# A minibinder on a Fusobacterium thioesterase family protein

The target is a thioesterase family protein from Fusobacterium, possibly a single domain of it.

Target sequence: MKDGLKEGMKLTHTKIVGSEETAAKIASGTLEVYGTPYLVAFMEKTSLDIVAPFLDENESTVGIAMNMKHLRANKVGDEISCESTLVKIEGRKLTFEVKAMYKDIVIGEGVHERFVIDVNKFLSKLN

Starting design: GEEVRWKYKFSIELGGKRLFFSSDEEMRRQIREAFKGMSEEEVERLIERVEELMEEVEREMAEQ

Structure prediction before any mutation:
């Protein structure tokens, strides 16, 4: 990894909830709500983007833990945000705290762990 | 509104698809579903590479 990655680094992403990001209907009627797996993916993307500028050409990251709560429903068209904070660096293991918001309401929060890998090392282990 | 709790053991992005799983059996099922358009041989090679990656990550974490 390149120098400069530090504990305390943060990143905030925003997005509009898309029609392709809904769970099955949870009540009678036509209302569709933002699915938890998509919020998880949003938390992952926000976290990995903190680290991406510091990765060498042959490096990537994989997720090795997610433990989160999805606290509030959102509809298609809602603008949501996610803030990730890199809170711990333990060699190649990276720990993030993640918080997602709709306006001033916390809609999800949790802890996420990623591990830095050497892509060429793993791809070259054929046979 | 009750909370939904979500946990996984491993996550990887392959060909623009993000996969989350907690077991080898779940990993194999998800890869086969996500890449149904590939040949069976190609899918099985992809599964083998992901298995090798997971094993290497576990090994490297134990060494840290």
């Amino acid at each position: 990894m390149k120098d400069g990655l530090k504990e305390g680094m943060k990143l905030t992403h925003t997005k509009i909830v898309g029609s392709e990001e809904t769970a099955a209907k949870i009540a009678s009627g036509t209302l569709e709500v933002y699915g938890t797996p998509y919020l998880v993916a949003f938390m992952e993307k926000t976290s990995l983007d903190i680290v991406a500028p510091f990765l060498d050409e042959n490096e990537s990251t994989v997720g090795i833990a997610m433990n989160m709560k999805h606290l509030r429903a959102n509809k298609v068209g809602d603008e949501i945000s996610c803030e990730s904070t890199l809170v711990k660096i333990e060699g190649r293991k990276l720990t993030f705290e993640v918080k997602a918001m709709y306006k001033d309401i916390v809609i999800g929060e949790g802890v996420h762990e990623r591990f830095v890998i050497d892509v060429n090392k793993f791809l070259s282990k054929l046979n | 509104g009750e909370e939904v709790r979500w946990k996984y053991k491993f996550s990887i992005e392959l060909g623009g698809k993000r996969l989350f799983f907690s077991s080898d059996e779940e990993m194999r099922r998800q890869i086969r579903e996500a890449f149904k358009g590939m040949s069976e041989e190609e899918v099985e090679r992809l599964i083998e590479r992901v298995e090798e990656l997971m094993e290497e990550v576990e090994r490297e974490m134990a060494e840290q």

The 64-residue binder pairs its first strand with the target strand running from Gly63 to His70, through backbone hydrogen bonds. Its second helix lies against the target's Phe115, Ile117 and Phe122. Every structure and every change in binding described here is computed, not measured. Each variant is built on the current lead, initially the starting design, and compared with it.

## The second helix

The predicted outcome of changing the binder's glutamate 52 to aspartate is a wash. Glu52 only grazes the target's Lys125, and the shorter aspartate makes no lasting contact, so little seems to be at stake.

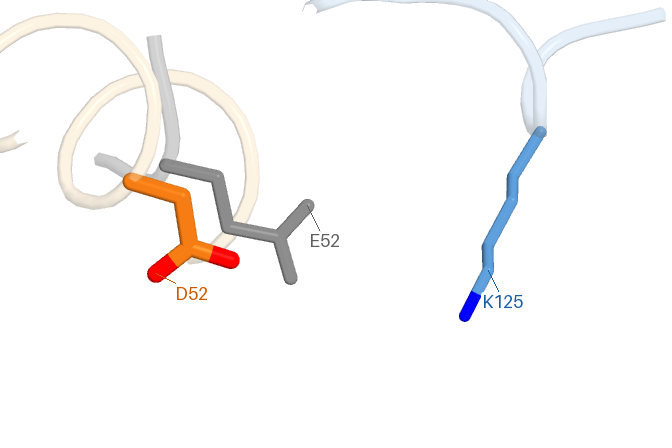
Glutamate 52 to aspartate near the target's Lys125, with the old side chain gray, the new one orange and target residues blue. These views use one predicted model apiece and draw its polar contacts as dashes; a bond that most other predictions lack is treated as absent in the text.

With valine 57 to alanine, the binder's predicted grip loosens sharply. Val57 rests against the target's Phe115, whereas the alanine variant cannot be placed with confidence. Removing two methyl groups may leave a hollow beside the aromatic ring.

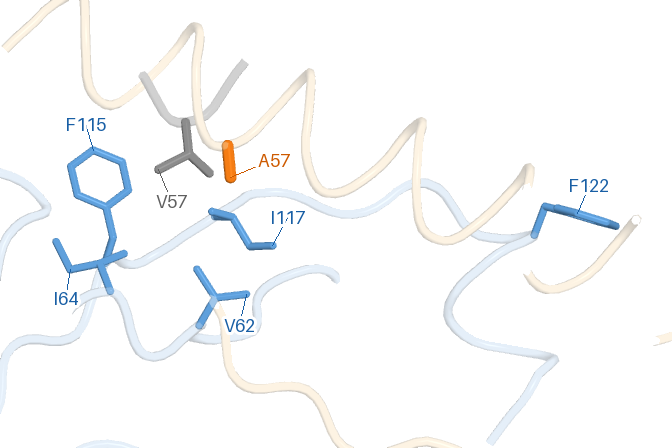
Valine 57 to alanine, with the target's Val62, Ile64, Phe115, Ile117 and Phe122.

## The paired strand and the helix end

Phenylalanine 10 to tyrosine, on the binder's first strand, is a predicted loss for binding. The original ring touches the target's Val62, while tyrosine meets Ile64 instead. Its hydroxyl may be poorly accommodated among these nonpolar side chains.

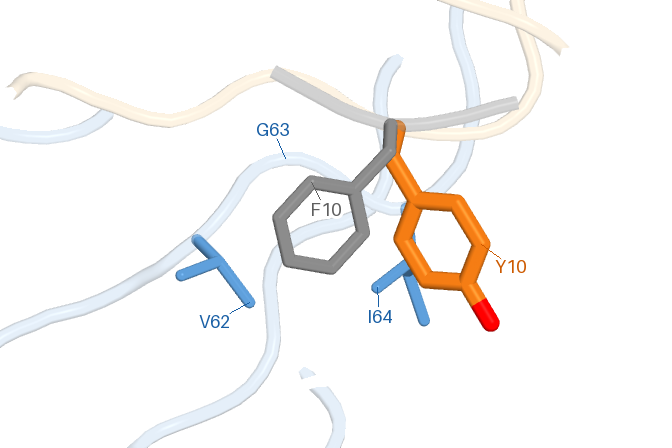
Phenylalanine 10 to tyrosine, with the target's Val62, Gly63 and Ile64.

Following serine 11 to phenylalanine, the binder is expected to bind far more weakly. Ser11 hydrogen-bonds to the target's Glu44 and sits against Gly63, with which it pairs backbones. The variant has no reliable placement, suggesting that a large ring without a hydrogen-bond donor does not fit here.

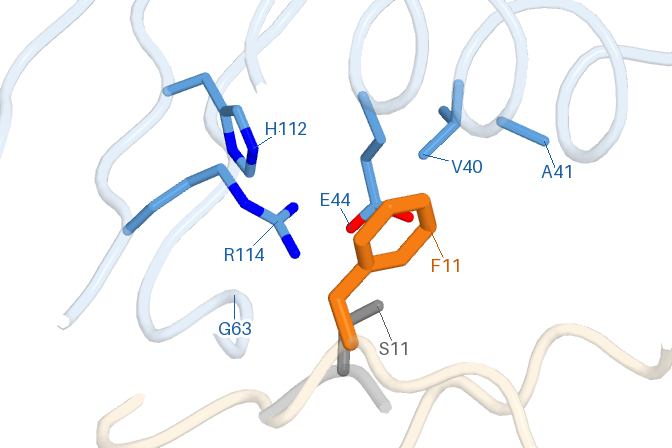
Serine 11 to phenylalanine, laid onto the earlier design's pose, with the target's Val40, Ala41, Glu44, Gly63, His112 and Arg114.

With methionine 61 to isoleucine, late in the second helix, the modelled binder appears to hold less tightly. Both side chains touch the target's Ile64 and Phe115, but the pose shifts. The binder's Val4 loses its backbone bond to the target's His70, and its Arg49 approaches the like-charged target Lys125. Branched isoleucine may be unable to settle where flexible methionine does.

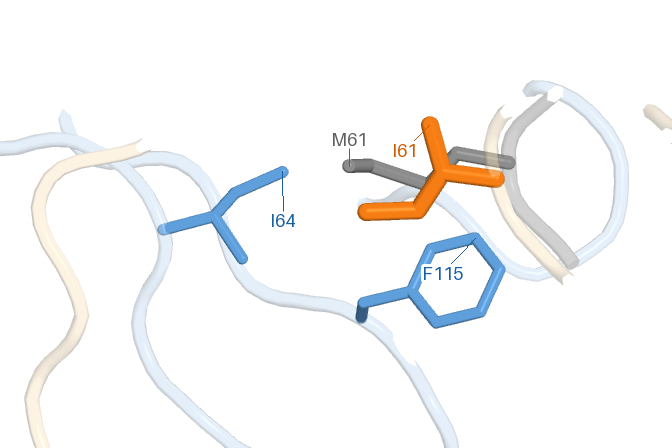
Methionine 61 to isoleucine, with the target's Ile64 and Phe115.

For the binder's arginine 5 to glutamate, the computed result is a draw. Both residues lie against the target's Lys69. The substitution removes a like-charge pairing and lets the binder's Glu3 form a salt bridge with that lysine, while its Val4 leaves the target's Thr36. Solvent may blunt these charge effects.

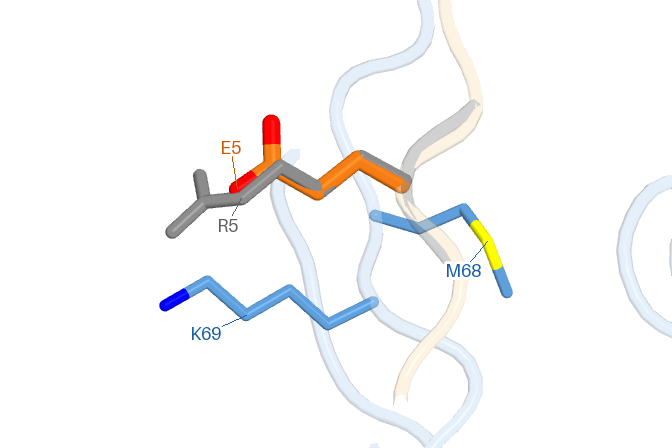
Arginine 5 to glutamate, with the target's Met68 and Lys69.

## Along the helix face

The predicted grip of the valine 57 to arginine variant slackens greatly. The binder's Val57 touches the target's Phe115, but with arginine no dependable pose emerges. A long, charged side chain probably suits this nonpolar patch poorly.

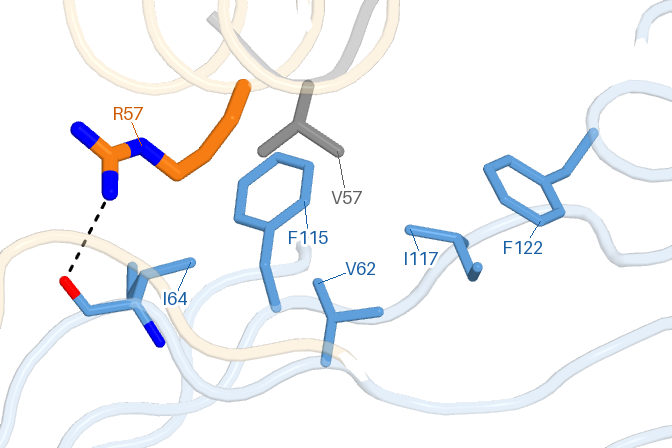
Valine 57 to arginine, with the target's Val62, Ile64, Phe115, Ile117 and Phe122.

Arginine 49 to serine, earlier in the same binder helix, is predicted to be binding-neutral. Serine still touches the target's Leu126, so neither arginine's length nor its charge seems necessary.

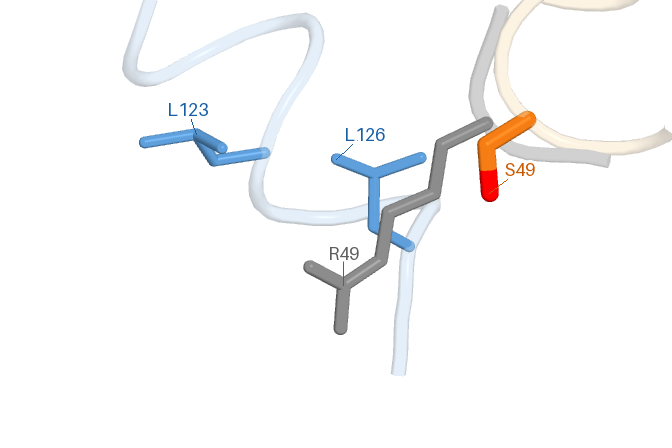
Arginine 49 to serine, with the target's Leu123 and Leu126.

## The start of the first strand

After valine 4 to tyrosine, the binder is expected to bind about as strongly as before. Tyrosine keeps the contact with the target's Thr36 and the backbone bond to His70. Elsewhere the binder's Glu3 gains a salt bridge to the target's Lys69, and its Arg18 leaves the target's Ala41. The backbone may matter more here than the side chain.

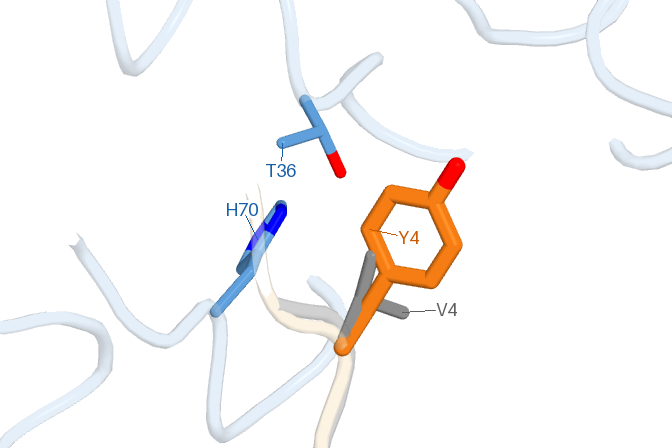
Valine 4 to tyrosine, with the target's Thr36 and His70.

With tryptophan 6 to phenylalanine, the modelled binder appears to hold more tightly. Trp6 lies against the target's Thr36, Pro37, Val40 and Met68, and pairs backbones with Met68. Phenylalanine keeps all of this except the Pro37 contact. The smaller ring may fit more comfortably, though the contacts alone do not explain the gain. This variant becomes the current lead.

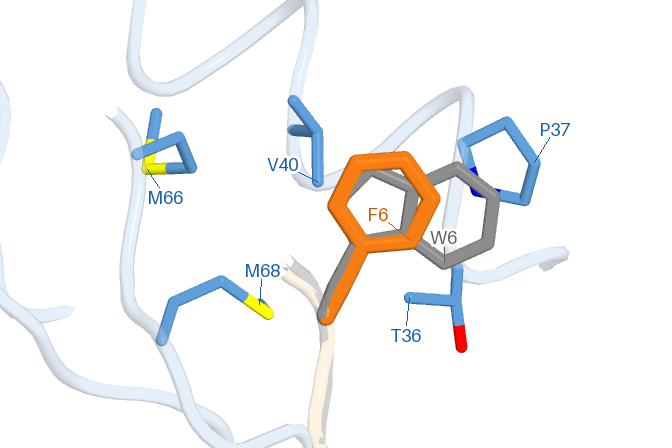
Tryptophan 6 to phenylalanine, with the target's Thr36, Pro37, Val40, Met66 and Met68.

Changing the binder's new phenylalanine 6 to aspartate gives a large predicted loss. Aspartate touches the same target residues, Thr36, Val40 and Met68, and retains the backbone bond. The likely cost is chemical: a carboxylate gives up water on a largely nonpolar surface and covers less of it than a ring. Phe6 stays.

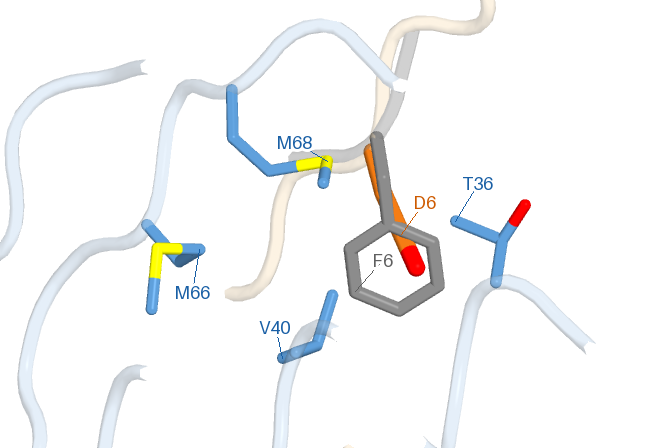
Phenylalanine 6 to aspartate, with the target's Thr36, Val40, Met66 and Met68.

The computed grip of the glutamate 2 to arginine variant neither tightens nor loosens appreciably. Glu2, in the binder's opening loop, just brushes the target's His70 and Leu71, and arginine finds no steady partner. This position probably faces mostly solvent.

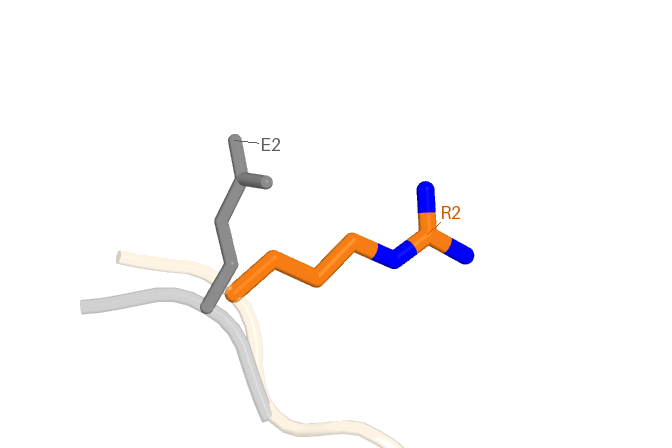
Glutamate 2 to arginine, with no target residue near enough to be drawn.

## The helix beside the target's Phe115 and Phe122

Valine 57 to lysine is a heavy predicted loss for binding. Lysine reaches the target's Ile64 as well as Phe115, but the binder's Phe10 loses Ile64, and its Gln64 loses a hydrogen bond to the backbone of the target's Arg92. Together with alanine and arginine, this suggests a site that needs moderate, uncharged bulk.

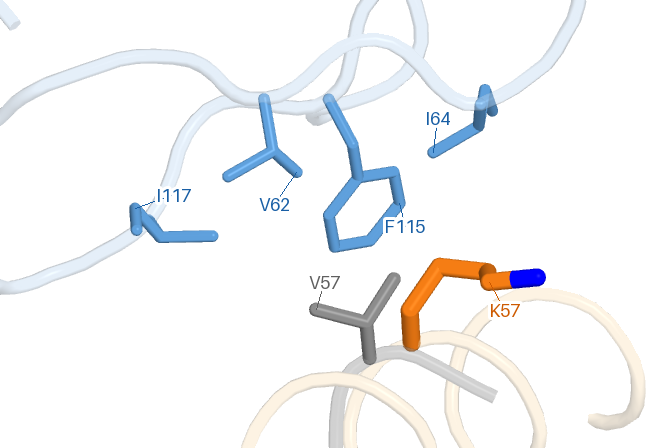
Valine 57 to lysine, with the target's Val62, Ile64, Phe115 and Ile117.

Following glutamate 52 to phenylalanine, predicted binding is about as strong as before. In the current lead, Glu52 only skims the target's Leu126, whereas the ring lies against Phe122, Lys125 and Leu126. The binder's Gln64 also reaches the target's Phe115, while its Ile12 leaves the target's Val62. Added contact need not mean better binding.

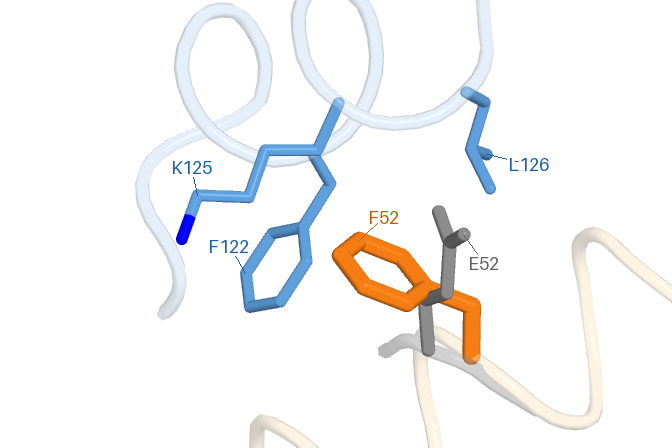
Glutamate 52 to phenylalanine, with the target's Phe122, Lys125 and Leu126.

With glutamate 60 to aspartate, the modelled binder appears to hold about as tightly. Glu60 touches the target's Phe115 and forms salt bridges with Arg92 and Lys121. Aspartate keeps Phe115 and Arg92 but loses Lys121, a bridge that therefore seems dispensable.

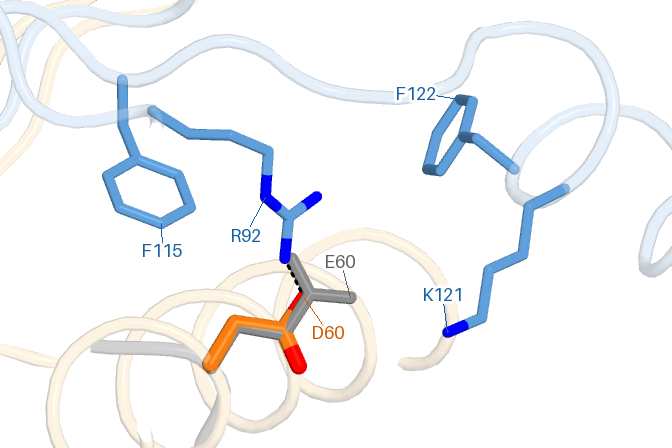
Glutamate 60 to aspartate, with the target's Arg92, Phe115, Lys121 and Phe122.

For the binder's serine 11 to asparagine, the predicted outcome is a severe loss. Ser11's bonds to the target's Glu44 and Gly63 give way to a complex with no trustworthy pose. Since polar asparagine fares badly, as phenylalanine does, limited room is a plausible common cause.

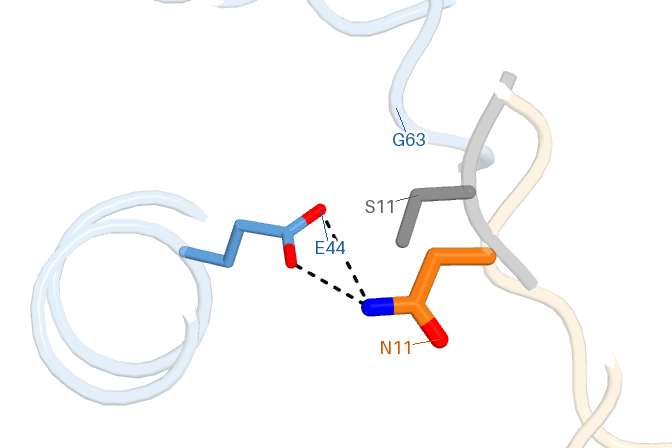
Serine 11 to asparagine, with the target's Glu44 and Gly63.

The predicted grip of the glutamate 60 to leucine variant tightens. Leucine gives up the salt bridges and lies against the target's Arg92 and Phe115. New contacts also join the binder's Leu14, Glu52 and Leu53 to the target's Leu123, Phe122 and Val119, respectively. A nonpolar neighbor probably suits Phe115 better than either acid and may help the helix settle. This variant becomes the current lead.

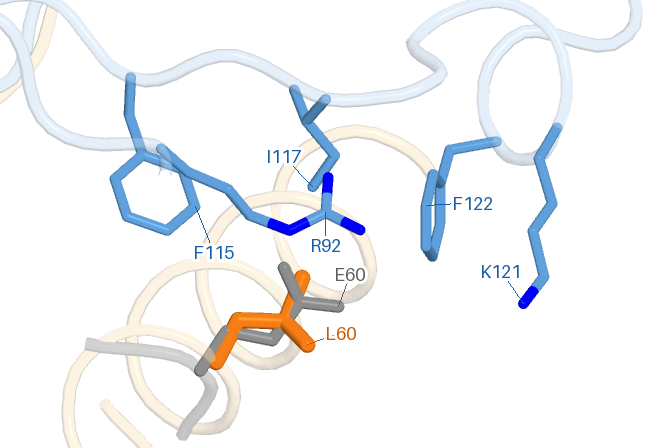
Glutamate 60 to leucine, with the target's Arg92, Phe115, Ile117, Lys121 and Phe122.

## What the target asks of a binder

The best design overall carries tryptophan 6 to phenylalanine and glutamate 60 to leucine. It is predicted to bind far better than the starting design, with a confidently modelled interface.

Final design: GEEVRFKYKFSIELGGKRLFFSSDEEMRRQIREAFKGMSEEEVERLIERVEELMEEVERLMAEQ

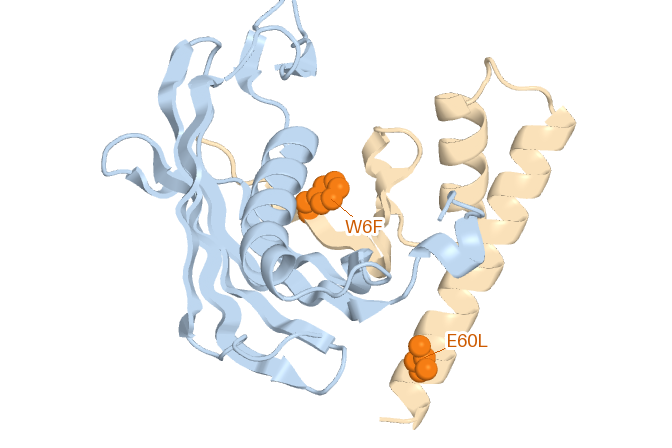
The final complex, with the target pale blue, the binder pale orange and the side chains that differ from the start as orange spheres.

The predictions favor a binder strand that pairs with the target's Gly63, Met66, Met68 and His70. Along it, they favor phenylalanine at position 6 against the target's Thr36, Val40 and Met68, phenylalanine at 10 beside Val62 and Ile64, and a small serine at 11 bonded to Glu44. The binder's Tyr8 hydrogen-bonds to the target's Glu44 and His112, though no variant tests it.

On the binder's helix, they favor nonpolar side chains of the right shape around the target's Phe115: compact valine at 57, leucine at 60 and flexible methionine at 61. Binder positions 2, 4, 5, 49 and 52 tolerate the substitutions tried, without a clear predicted gain.

The predictions argue against an acid at binder position 6, a ring hydroxyl at 10, extra bulk at 11, alanine or a long positive side chain at 57, and isoleucine at 61. Overall, they reward well-fitted nonpolar contact more than salt bridges at the rim.